A lysine on one strand of the target, a NUDIX domain-containing protein from Amycolatopsis, is the landmark of this site. It lies near a tyrosine, an arginine and several proline-bearing loops, and the starting antibody Fv meets its positive charge with heavy-chain aspartates.

Target sequence: MIKESTATVFVFAQIDQAWNFGLIYHPRLKQWMNAGGHVENENTAEAAVREVLEETGRHVVLLRPPGLPLPAGYPVPEVARPWWMNELAVPADGHTPEPHIHVDHQYLAIAPDPTTSVAAPEHPFRWCRDADLGTLDIVADTKMLAAMLLPQMTQIAAAHGRAEAAQPAGGPRG

Starting Fv: VH: EVQLVESGGGLVQPGGSLRLSCEASEITENDDDSNWVRQAPGKGLEWVSIIIDEEFTKYADSVKGRFTISRDNSKNTMYLQMNSLRAEDTAVYYCARDDKHNGLAFWGQGTLVTVSS VL: QSVLTQPPSVSAAPGQKVTISCSGSSSIILLFDVSWYQQLPGTAPKLLIYDTNNRPSGIPDRFSGSKSGTSATLGITGLQTGDEADYYCGTHPDGHFNTVFGGGTKLTVL

In silico complex, binder last:
Amino acid sequence: MIKESTATVFVFAQIDQAWNFGLIYHPRLKQWMNAGGHVENENTAEAAVREVLEETGRHVVLLRPPGLPLPAGYPVPEVARPWWMNELAVPADGHTPEPHIHVDHQYLAIAPDPTTSVAAPEHPFRWCRDADLGTLDIVADTKMLAAMLLPQMTQIAAAHGRAEAAQPAGGPRG
Amino acid sequence: EVQLVESGGGLVQPGGSLRLSCEASEITENDDDSNWVRQAPGKGLEWVSIIIDEEFTKYADSVKGRFTISRDNSKNTMYLQMNSLRAEDTAVYYCARDDKHNGLAFWGQGTLVTVSS
Amino acid sequence: QSVLTQPPSVSAAPGQKVTISCSGSSSIILLFDVSWYQQLPGTAPKLLIYDTNNRPSGIPDRFSGSKSGTSATLGITGLQTGDEADYYCGTHPDGHFNTVFGGGTKLTVL
Repeated sequence: MIKESTATVFVFAQIDQAWNFGLIYHPRLKQWMNAGGHVENENTAEAAVREVLEETGRHVVLLRPPGLPLPAGYPVPEVARPWWMNELAVPADGHTPEPHIHVDHQYLAIAPDPTTSVAAPEHPFRWCRDADLGTLDIVADTKMLAAMLLPQMTQIAAAHGRAEAAQPAGGPRG
Repeated sequence: EVQLVESGGGLVQPGGSLRLSCEASEITENDDDSNWVRQAPGKGLEWVSIIIDEEFTKYADSVKGRFTISRDNSKNTMYLQMNSLRAEDTAVYYCARDDKHNGLAFWGQGTLVTVSS
Repeated sequence: QSVLTQPPSVSAAPGQKVTISCSGSSSIILLFDVSWYQQLPGTAPKLLIYDTNNRPSGIPDRFSGSKSGTSATLGITGLQTGDEADYYCGTHPDGHFNTVFGGGTKLTVL
């Protein structure tokens, strides 16, 4: 069975001092879900940022997951790591005309300008608070992770800020 | 059971404007999408526009820049503002919604728009 | 413009079986579910089949849907004079929000 790399992005923002989760509407599934898509001629972190921009019109900063840094002077550039990787069996779609597997690279990200108007978006987009997750028809795995992550976003964002402050000059950008 | 009722159709001259309304009998909240579909006399069905939530809209190329779809969820009502009307816009206009499946499950009775000098 | 092709008309006698085809490219028919609509004279369309082969509540089991390759089929058994109507197929192309309709098939019950 064909396996294809994909990137999925859980986009967060603070609005009125509360964390919100960004959702797009999938027209074929008729459900709300996170942004994402196929990795093309690019790495998975580049795909993550590109897919959010294309689908939501928003720029994001990828959050650094915990883990050991590469040694100083490592001879090749680091790619921002996903937080999780999963395999998802999917039906035939516009990219691959037979049933196949997505090797999905899941990123967390923050949108720094969540209330800025977006002209002509490719997908419907909605900010959703933890209390509102039950009011929308959200894809089940997306809903589970959003519910787990939203109460923790202050701690996750703070940990990312500390890791970025410790980053050597010329380190990777998210 | 959801019932959809269109209104606002009528006779208008080319270049004129009309505003169509579609009132729903209850809030379904089924993916928050609503459609306009039209049917010219003796012709088939043609999708016109969709609104999802209150802000996301898409239009058929034949109506882009002339038609504006909007929704007022407090009134359970969808609108189609039609400007710069042309003879080829003459049709029965239906509002339609899905029911979480790939198919338009709910249809109104339609409202006739006639664009003629 | 419709990219789904249906025969313009079909006919059969009461009690017989009839099929109505809906053909398109593999990027439309193979990849996406097909819906079917009945439009009785002077009325709005009514959903008969969703997701290729499922019936909404209230649609009798003599209406059926199937898909093979680049073609979808609506089957009607036990044909009744009240089935005389226009029938449309529809689908939802990938990456778009619009419903694409076939050109319609007039069913006459003789």

Every verdict on binding here, like every structure, comes from computation rather than measurement. Numbering runs sequentially along each chain, with no antibody scheme applied. Each candidate is built on the best design so far, called the template, and compared with it.

In the starting model, heavy-chain Asp33 and Asp98 form salt bridges with that lysine, target Lys30, while heavy-chain Asp53 pairs with target Arg126. Heavy-chain Phe56 lies along the target loop from Pro121 to Pro124.

## Candidate 1

Q: What is the predicted binding outcome of heavy-chain D33E/light-chain F97W?

A: Improved binding, so this becomes the template. Heavy-chain Glu33, one methylene longer than aspartate, keeps the salt bridge to target Lys30, rests against it and Tyr25, and hydrogen-bonds to Tyr25. In CDR-L3, light-chain Trp97 retains the phenylalanine's contacts with target Pro27, His123 and Pro124, reaches Tyr25, and adds a hydrogen bond to the Glu122 backbone, which a phenyl ring cannot offer. Heavy-chain Asp98 loses its packing against target Lys30. Either replacement could account for the gain.

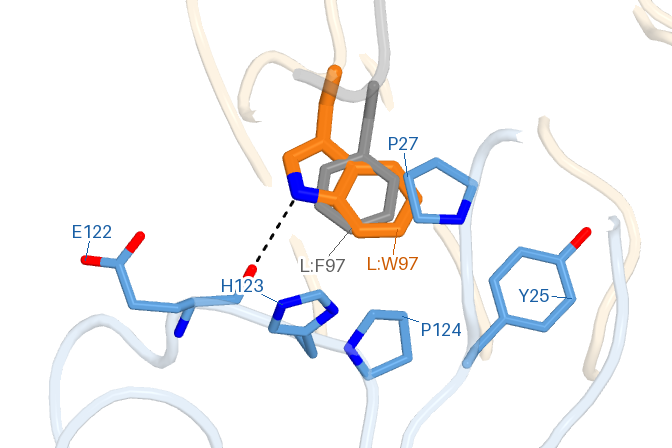
Light-chain F97W, with the old side chain in gray, the new in orange, and target Tyr25, Pro27, Glu122, His123 and Pro124 in blue. The close-ups each come from a single predicted structure, whose polar contacts are dashed; the text follows the consensus of the predictions, so the two can differ.

## Candidate 2

Q: Is predicted binding worse or better with heavy-chain E33Y/light-chain D94S?

A: Far worse, and the template stays. Heavy-chain Glu33 had paired with target Lys30, and light-chain Asp94 had leaned on target Arg28. The candidate cannot be placed reliably, so its contacts are unknown. Removing acids that face positive side chains is a plausible cause.

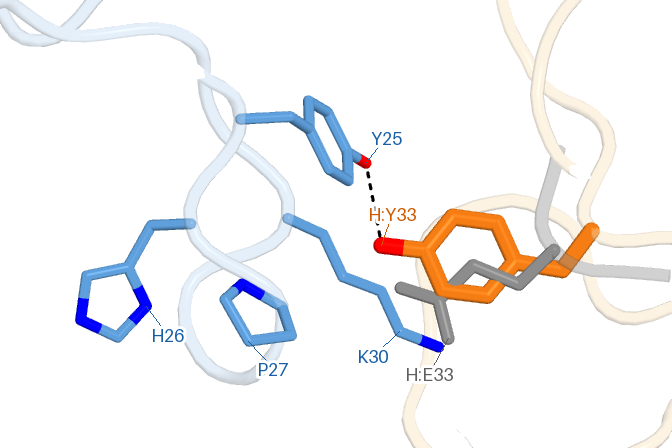
Heavy-chain E33Y beside target Tyr25, His26, Pro27 and Lys30.

## Candidate 3

Q: What does heavy-chain I52L/light-chain L30F do to the modelled interaction?

A: It loosens the interaction, and neither replacement is kept. In CDR-H2, heavy-chain Leu52 touches target Tyr25 and Pro124 just as isoleucine did. Light-chain Phe30 settles against target Pro97, which leucine only grazed. The visible loss is the packing of heavy-chain Glu33 against target Tyr25. Leucine's different branching may disturb that corner, but the contacts do not clearly explain the decline.

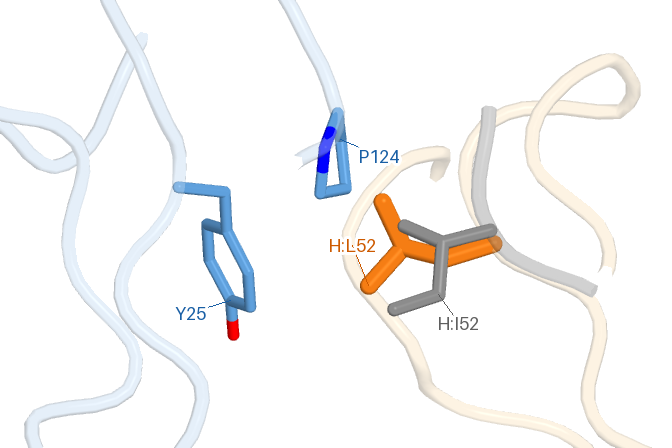
Heavy-chain I52L beside target Tyr25 and Pro124.

## Candidate 4

Q: Is binding expected to survive heavy-chain I52L/F56V intact?

A: No, it weakens sharply, and the template stands. Heavy-chain Phe56 had covered target Pro121 through Pro124, with heavy-chain Ile52 alongside on target Tyr25 and Pro124. No dependable arrangement emerges for the candidate. Valine is probably too small to cover the loop as a ring does, although I52L may share the blame.

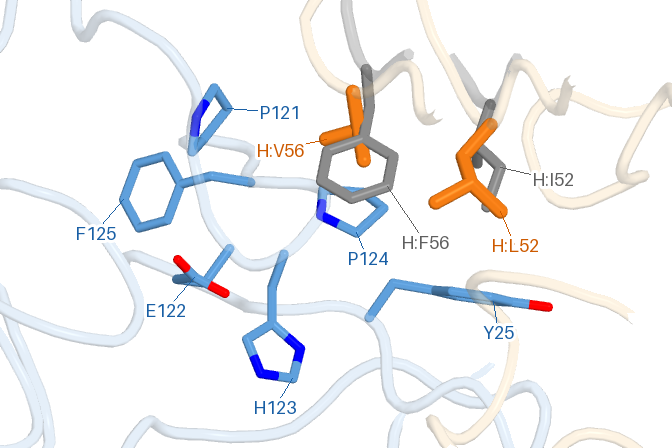
Heavy-chain I52L/F56V laid onto the template's pose, with target Tyr25 and Pro121 through Phe125.

## Candidate 5

Q: How would you characterise the computed outcome of heavy-chain E33G/K100D?

A: Severely impaired binding, so both are dropped. Glycine removes the side chain with which heavy-chain Glu33 held target Tyr25 and Lys30, and it makes the backbone more flexible. Heavy-chain Lys100, in CDR-H3, had only brushed target Lys30. Losing the glutamate seems the likelier cause, but the new complex is too uncertain to inspect.

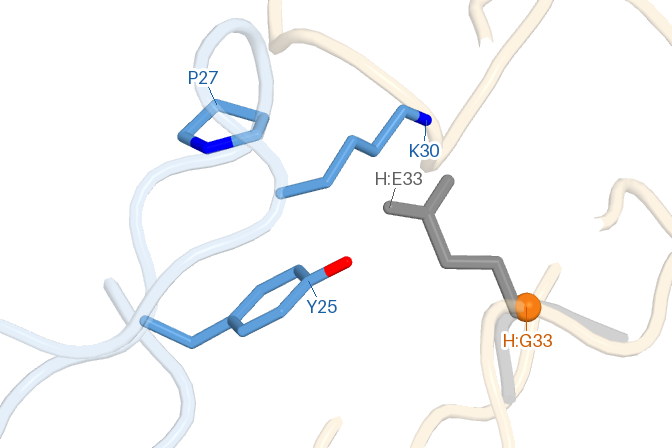
Heavy-chain E33G laid onto the template's pose, with target Tyr25, Pro27 and Lys30.

## Candidate 6

Q: Is modelled binding worse or better with heavy-chain I52V/D98N and light-chain L31F?

A: Much worse, and the template is retained. Heavy-chain D98N removes a charge that paired with target Lys30, and I52V trims a side chain lying against target Tyr25 and Pro124. Light-chain L31F adds bulk where leucine met target Ala92 and Asp93. The lost charge is a reasonable suspect, though there is no trustworthy structure and the effects cannot be separated.

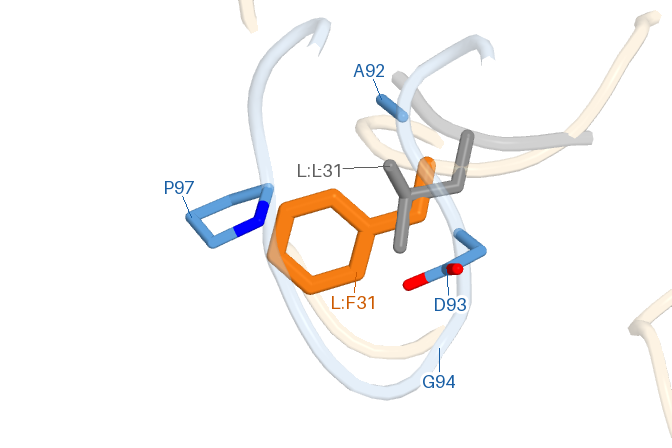
Light-chain L31F beside target Ala92, Asp93, Gly94 and Pro97.

## Candidate 7

Q: What is heavy-chain E33W/I52V predicted to do to the interaction?

A: It loosens the interaction greatly and is set aside. A bulky, neutral ring replaces the acid facing target Lys30, the side chain next to target Pro124 shrinks, and the Fv finds no convincing placement. Tyrosine, glycine and tryptophan at heavy-chain position 33 have all accompanied large losses. That suggests a need for an acid, although none was tried alone.

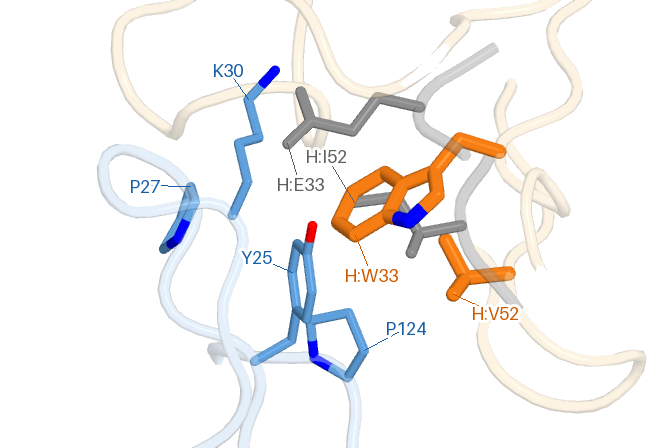
Heavy-chain E33W/I52V beside target Tyr25, Pro27, Lys30 and Pro124.

## Candidate 8

Q: Does predicted binding survive heavy-chain D31I/light-chain H92L intact?

A: Yes, and it improves, giving a new template. In CDR-H1, heavy-chain Ile31 meets target Tyr25 and Trp32 as aspartate did, but a hydrocarbon probably suits those rings better. Light-chain Leu92 sits against target Pro27 and Arg28, whereas histidine hardly reached Pro27.

Light-chain Asp94 also gains packing and a hydrogen bond with the backbone of target Gly94. Heavy-chain Ile52 parts from target Tyr25, and heavy-chain Lys58 loses its hydrogen bond to the target Pro121 backbone. The credit belongs to the pair of replacements.

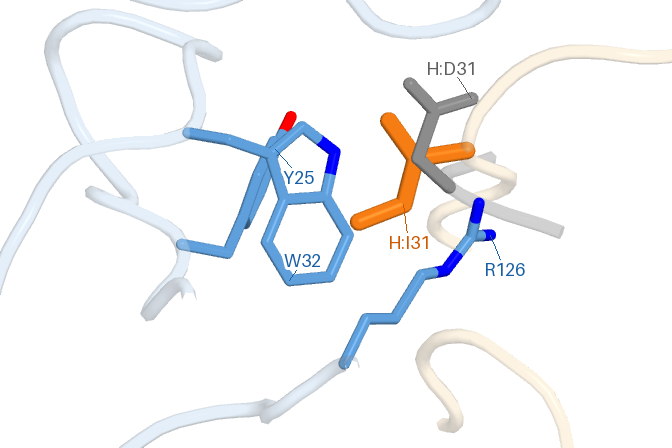
Heavy-chain D31I beside target Tyr25, Trp32 and Arg126.

## Candidate 9

Q: What binding outcome is computed for heavy-chain N30D/light-chain F32Y?

A: Improved binding, and both are carried forward. Heavy-chain Asp30 makes a backbone hydrogen bond with target Arg126, where asparagine had no lasting contact. Light-chain Tyr32 keeps the ring against target Arg28, adds contact with Asp93, and hydrogen-bonds to the Gly94 backbone, presumably through its hydroxyl. Either new bond might contribute.

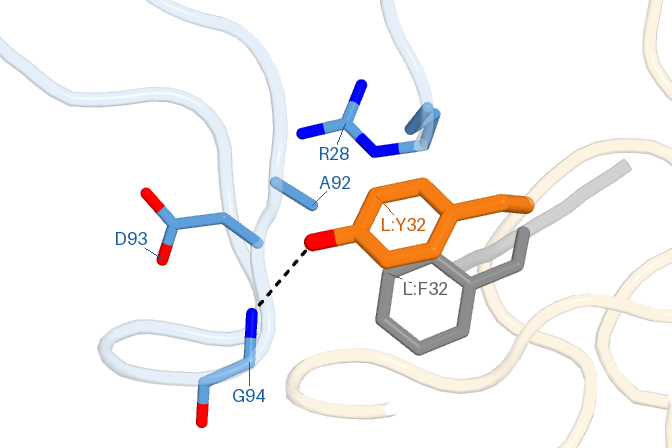
Light-chain F32Y beside target Arg28, Ala92, Asp93 and Gly94.

## Candidate 10

Q: Is binding predicted to be worse or better with heavy-chain I52V and light-chain Y32P/T99Y?

A: Better, and all three enter the template. Heavy-chain Val52 still meets target Pro124. Light-chain Pro32 gives up the tyrosine's contacts with target Arg28, Asp93 and Gly94, and light-chain position 99 has no consistent contact before or after.

New packing appears between heavy-chain Phe56 and target Pro121, heavy-chain Asn102 and target Arg28, and light-chain Leu30 and target Asp93. Meanwhile heavy-chain Glu33 lets go of target Tyr25, and light-chain Trp97 loses packing against target His123. The loops may have resettled, but the contacts offer no clear explanation. Valine is tolerated here, which points suspicion at its companions in candidates 6 and 7.

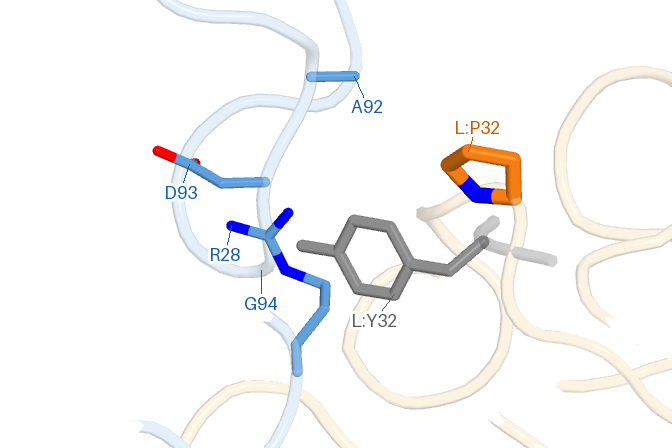
Light-chain Y32P with target Arg28, Ala92, Asp93 and Gly94.

## Candidate 11

Q: What do heavy-chain S34N/N102L and light-chain G95D do to the computed interaction?

A: Nothing notable; the interaction holds and the template stays. Heavy-chain Leu102 remains against target Arg28 but lacks the asparagine's hydrogen bond to that residue's backbone. Light-chain Asp95 forms a salt bridge with the same arginine, where glycine had skimmed target Pro27 and His123. Heavy-chain position 34 makes no stable contact either way. Gain and loss may cancel.

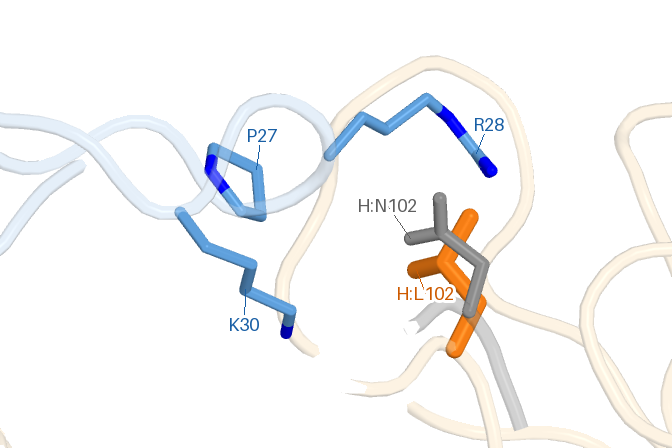
Heavy-chain N102L beside target Pro27, Arg28 and Lys30.

## Candidate 12

Q: Does modelled binding survive light-chain L30G/H96K?

A: Yes, essentially intact, though the template is not replaced. Light-chain Gly30 abandons the leucine's contacts with target Asp93, Gly94 and Pro97. Light-chain Lys96 only grazes target Pro27, like the histidine before it, and light-chain Leu92 slips off that proline. The lost packing appears dispensable.

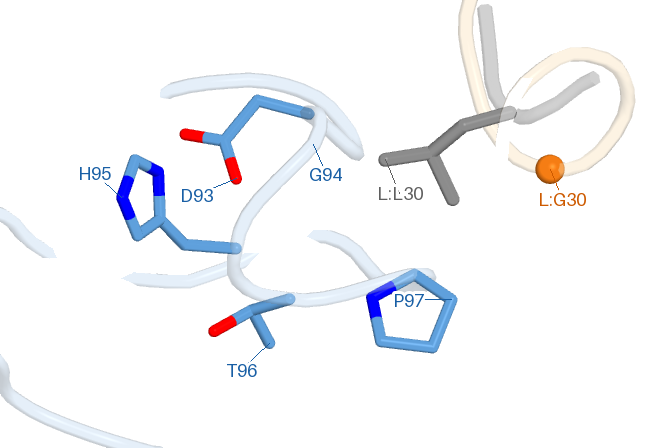
Light-chain L30G with the target loop from Asp93 to Pro97.

## Candidate 13

Q: How would you characterise the predicted outcome of heavy-chain F56Y/light-chain D33L?

A: Roughly unchanged binding, so the template remains. Heavy-chain Tyr56 still covers target Pro121 through Pro124 and adds hydrogen bonds to the Pro121 and Glu122 backbones. Light-chain Leu33 meets target Arg28 more fully than aspartate did.

Losses elsewhere may offset this. Heavy-chain Asn102 no longer packs against target Arg28, light-chain Leu92 leaves target Pro27, and light-chain Trp97 loses its bond to the target Glu122 backbone.

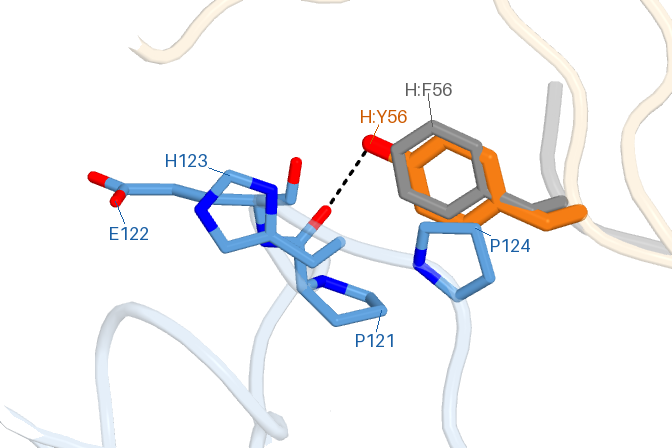
Heavy-chain F56Y beside target Pro121, Glu122, His123 and Pro124.

## Candidate 14

Q: Is expected binding worse or better with heavy-chain I31R/light-chain S27K?

A: Worse, and both are discarded. Heavy-chain Arg31 keeps the isoleucine's contacts with target Tyr25 and Trp32, light-chain position 27 stays uninvolved, and heavy-chain Phe56 loses target Pro121. Designs with either aspartate or arginine at heavy-chain position 31 trail their isoleucine counterparts, hinting that this aromatic patch prefers a nonpolar partner. Neither comparison isolates the position.

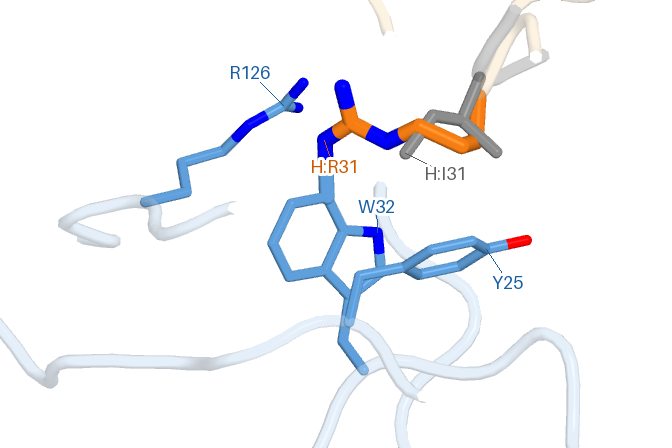
Heavy-chain I31R beside target Tyr25, Trp32 and Arg126.

## Candidate 15

Q: What does heavy-chain F56L/D98E do to the predicted interaction?

A: It loosens the interaction greatly, and the template stands. Heavy-chain Leu56 reaches target Glu122, His123 and Pro124 but no longer Pro121. Heavy-chain Glu98 preserves the salt bridge to target Lys30, and heavy-chain Ile31 picks up target Pro124. These modest shifts do not explain so large a drop. Losing the flat ring would fit candidate 4, but the longer acid may also sit poorly.

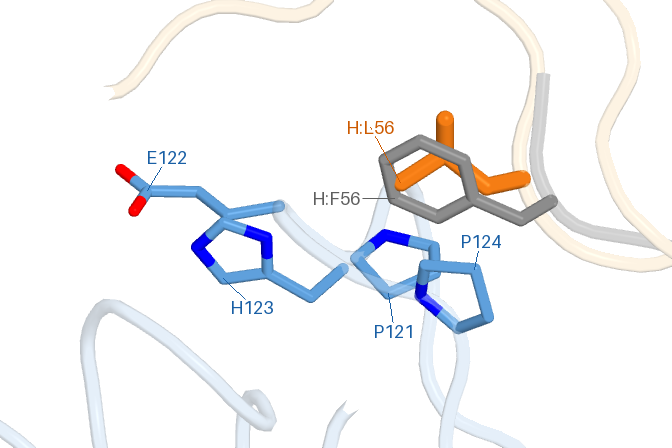
Heavy-chain F56L with target Pro121, Glu122, His123 and Pro124.

## What the target wants

The best design overall is candidate 10: VH: EVQLVESGGGLVQPGGSLRLSCEASEITEDIDESNWVRQAPGKGLEWVSIIVDEEFTKYADSVKGRFTISRDNSKNTMYLQMNSLRAEDTAVYYCARDDKHNGLAFWGQGTLVTVSS VL: QSVLTQPPSVSAAPGQKVTISCSGSSSIILLPDVSWYQQLPGTAPKLLIYDTNNRPSGIPDRFSGSKSGTSATLGITGLQTGDEADYYCGTLPDGHWNYVFGGGTKLTVL

It carries heavy-chain N30D/D31I/D33E/I52V and light-chain F32P/H92L/F97W/T99Y. Its interface is modelled with confidence, and its predicted binding is far better than that of the starting Fv.

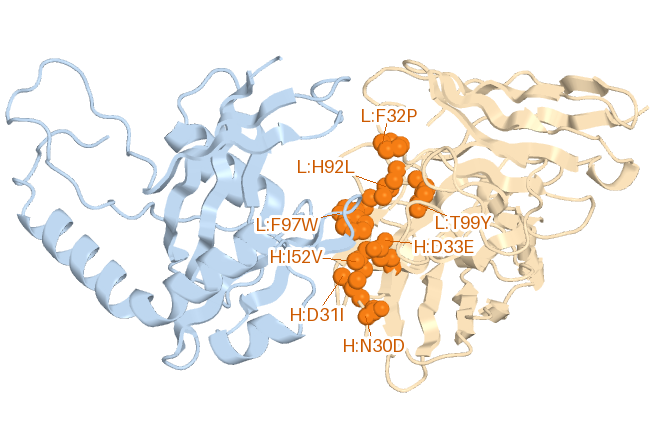
The whole final complex, with the target pale blue, the Fv pale orange, and side chains that differ from the start as orange spheres.

Because replacements always came in groups, preferences at single positions are inferences. The predictions favor heavy-chain Glu33 and Asp98 as acids around target Lys30, with heavy-chain Asp53, never varied, opposite target Arg126. They favor a ring, phenylalanine or tyrosine, at heavy-chain position 56 along target Pro121 to Pro124, and light-chain Trp97 between that loop and target Pro27.

Nonpolar side chains complete the favored surface: heavy-chain Ile31 on target Tyr25 and Trp32, heavy-chain Val52 or Ile52 on target Pro124, and light-chain Leu92 on target Pro27. Heavy-chain Asn102 and light-chain Asp94 give target Arg28 polar partners, while the contacts of light-chain positions 30 and 32 seem optional.

The predictions argue against removing the acids facing target Lys30, putting a charge at heavy-chain position 31 or leucine at heavy-chain position 52, and trading the ring at heavy-chain position 56 for a smaller aliphatic side chain.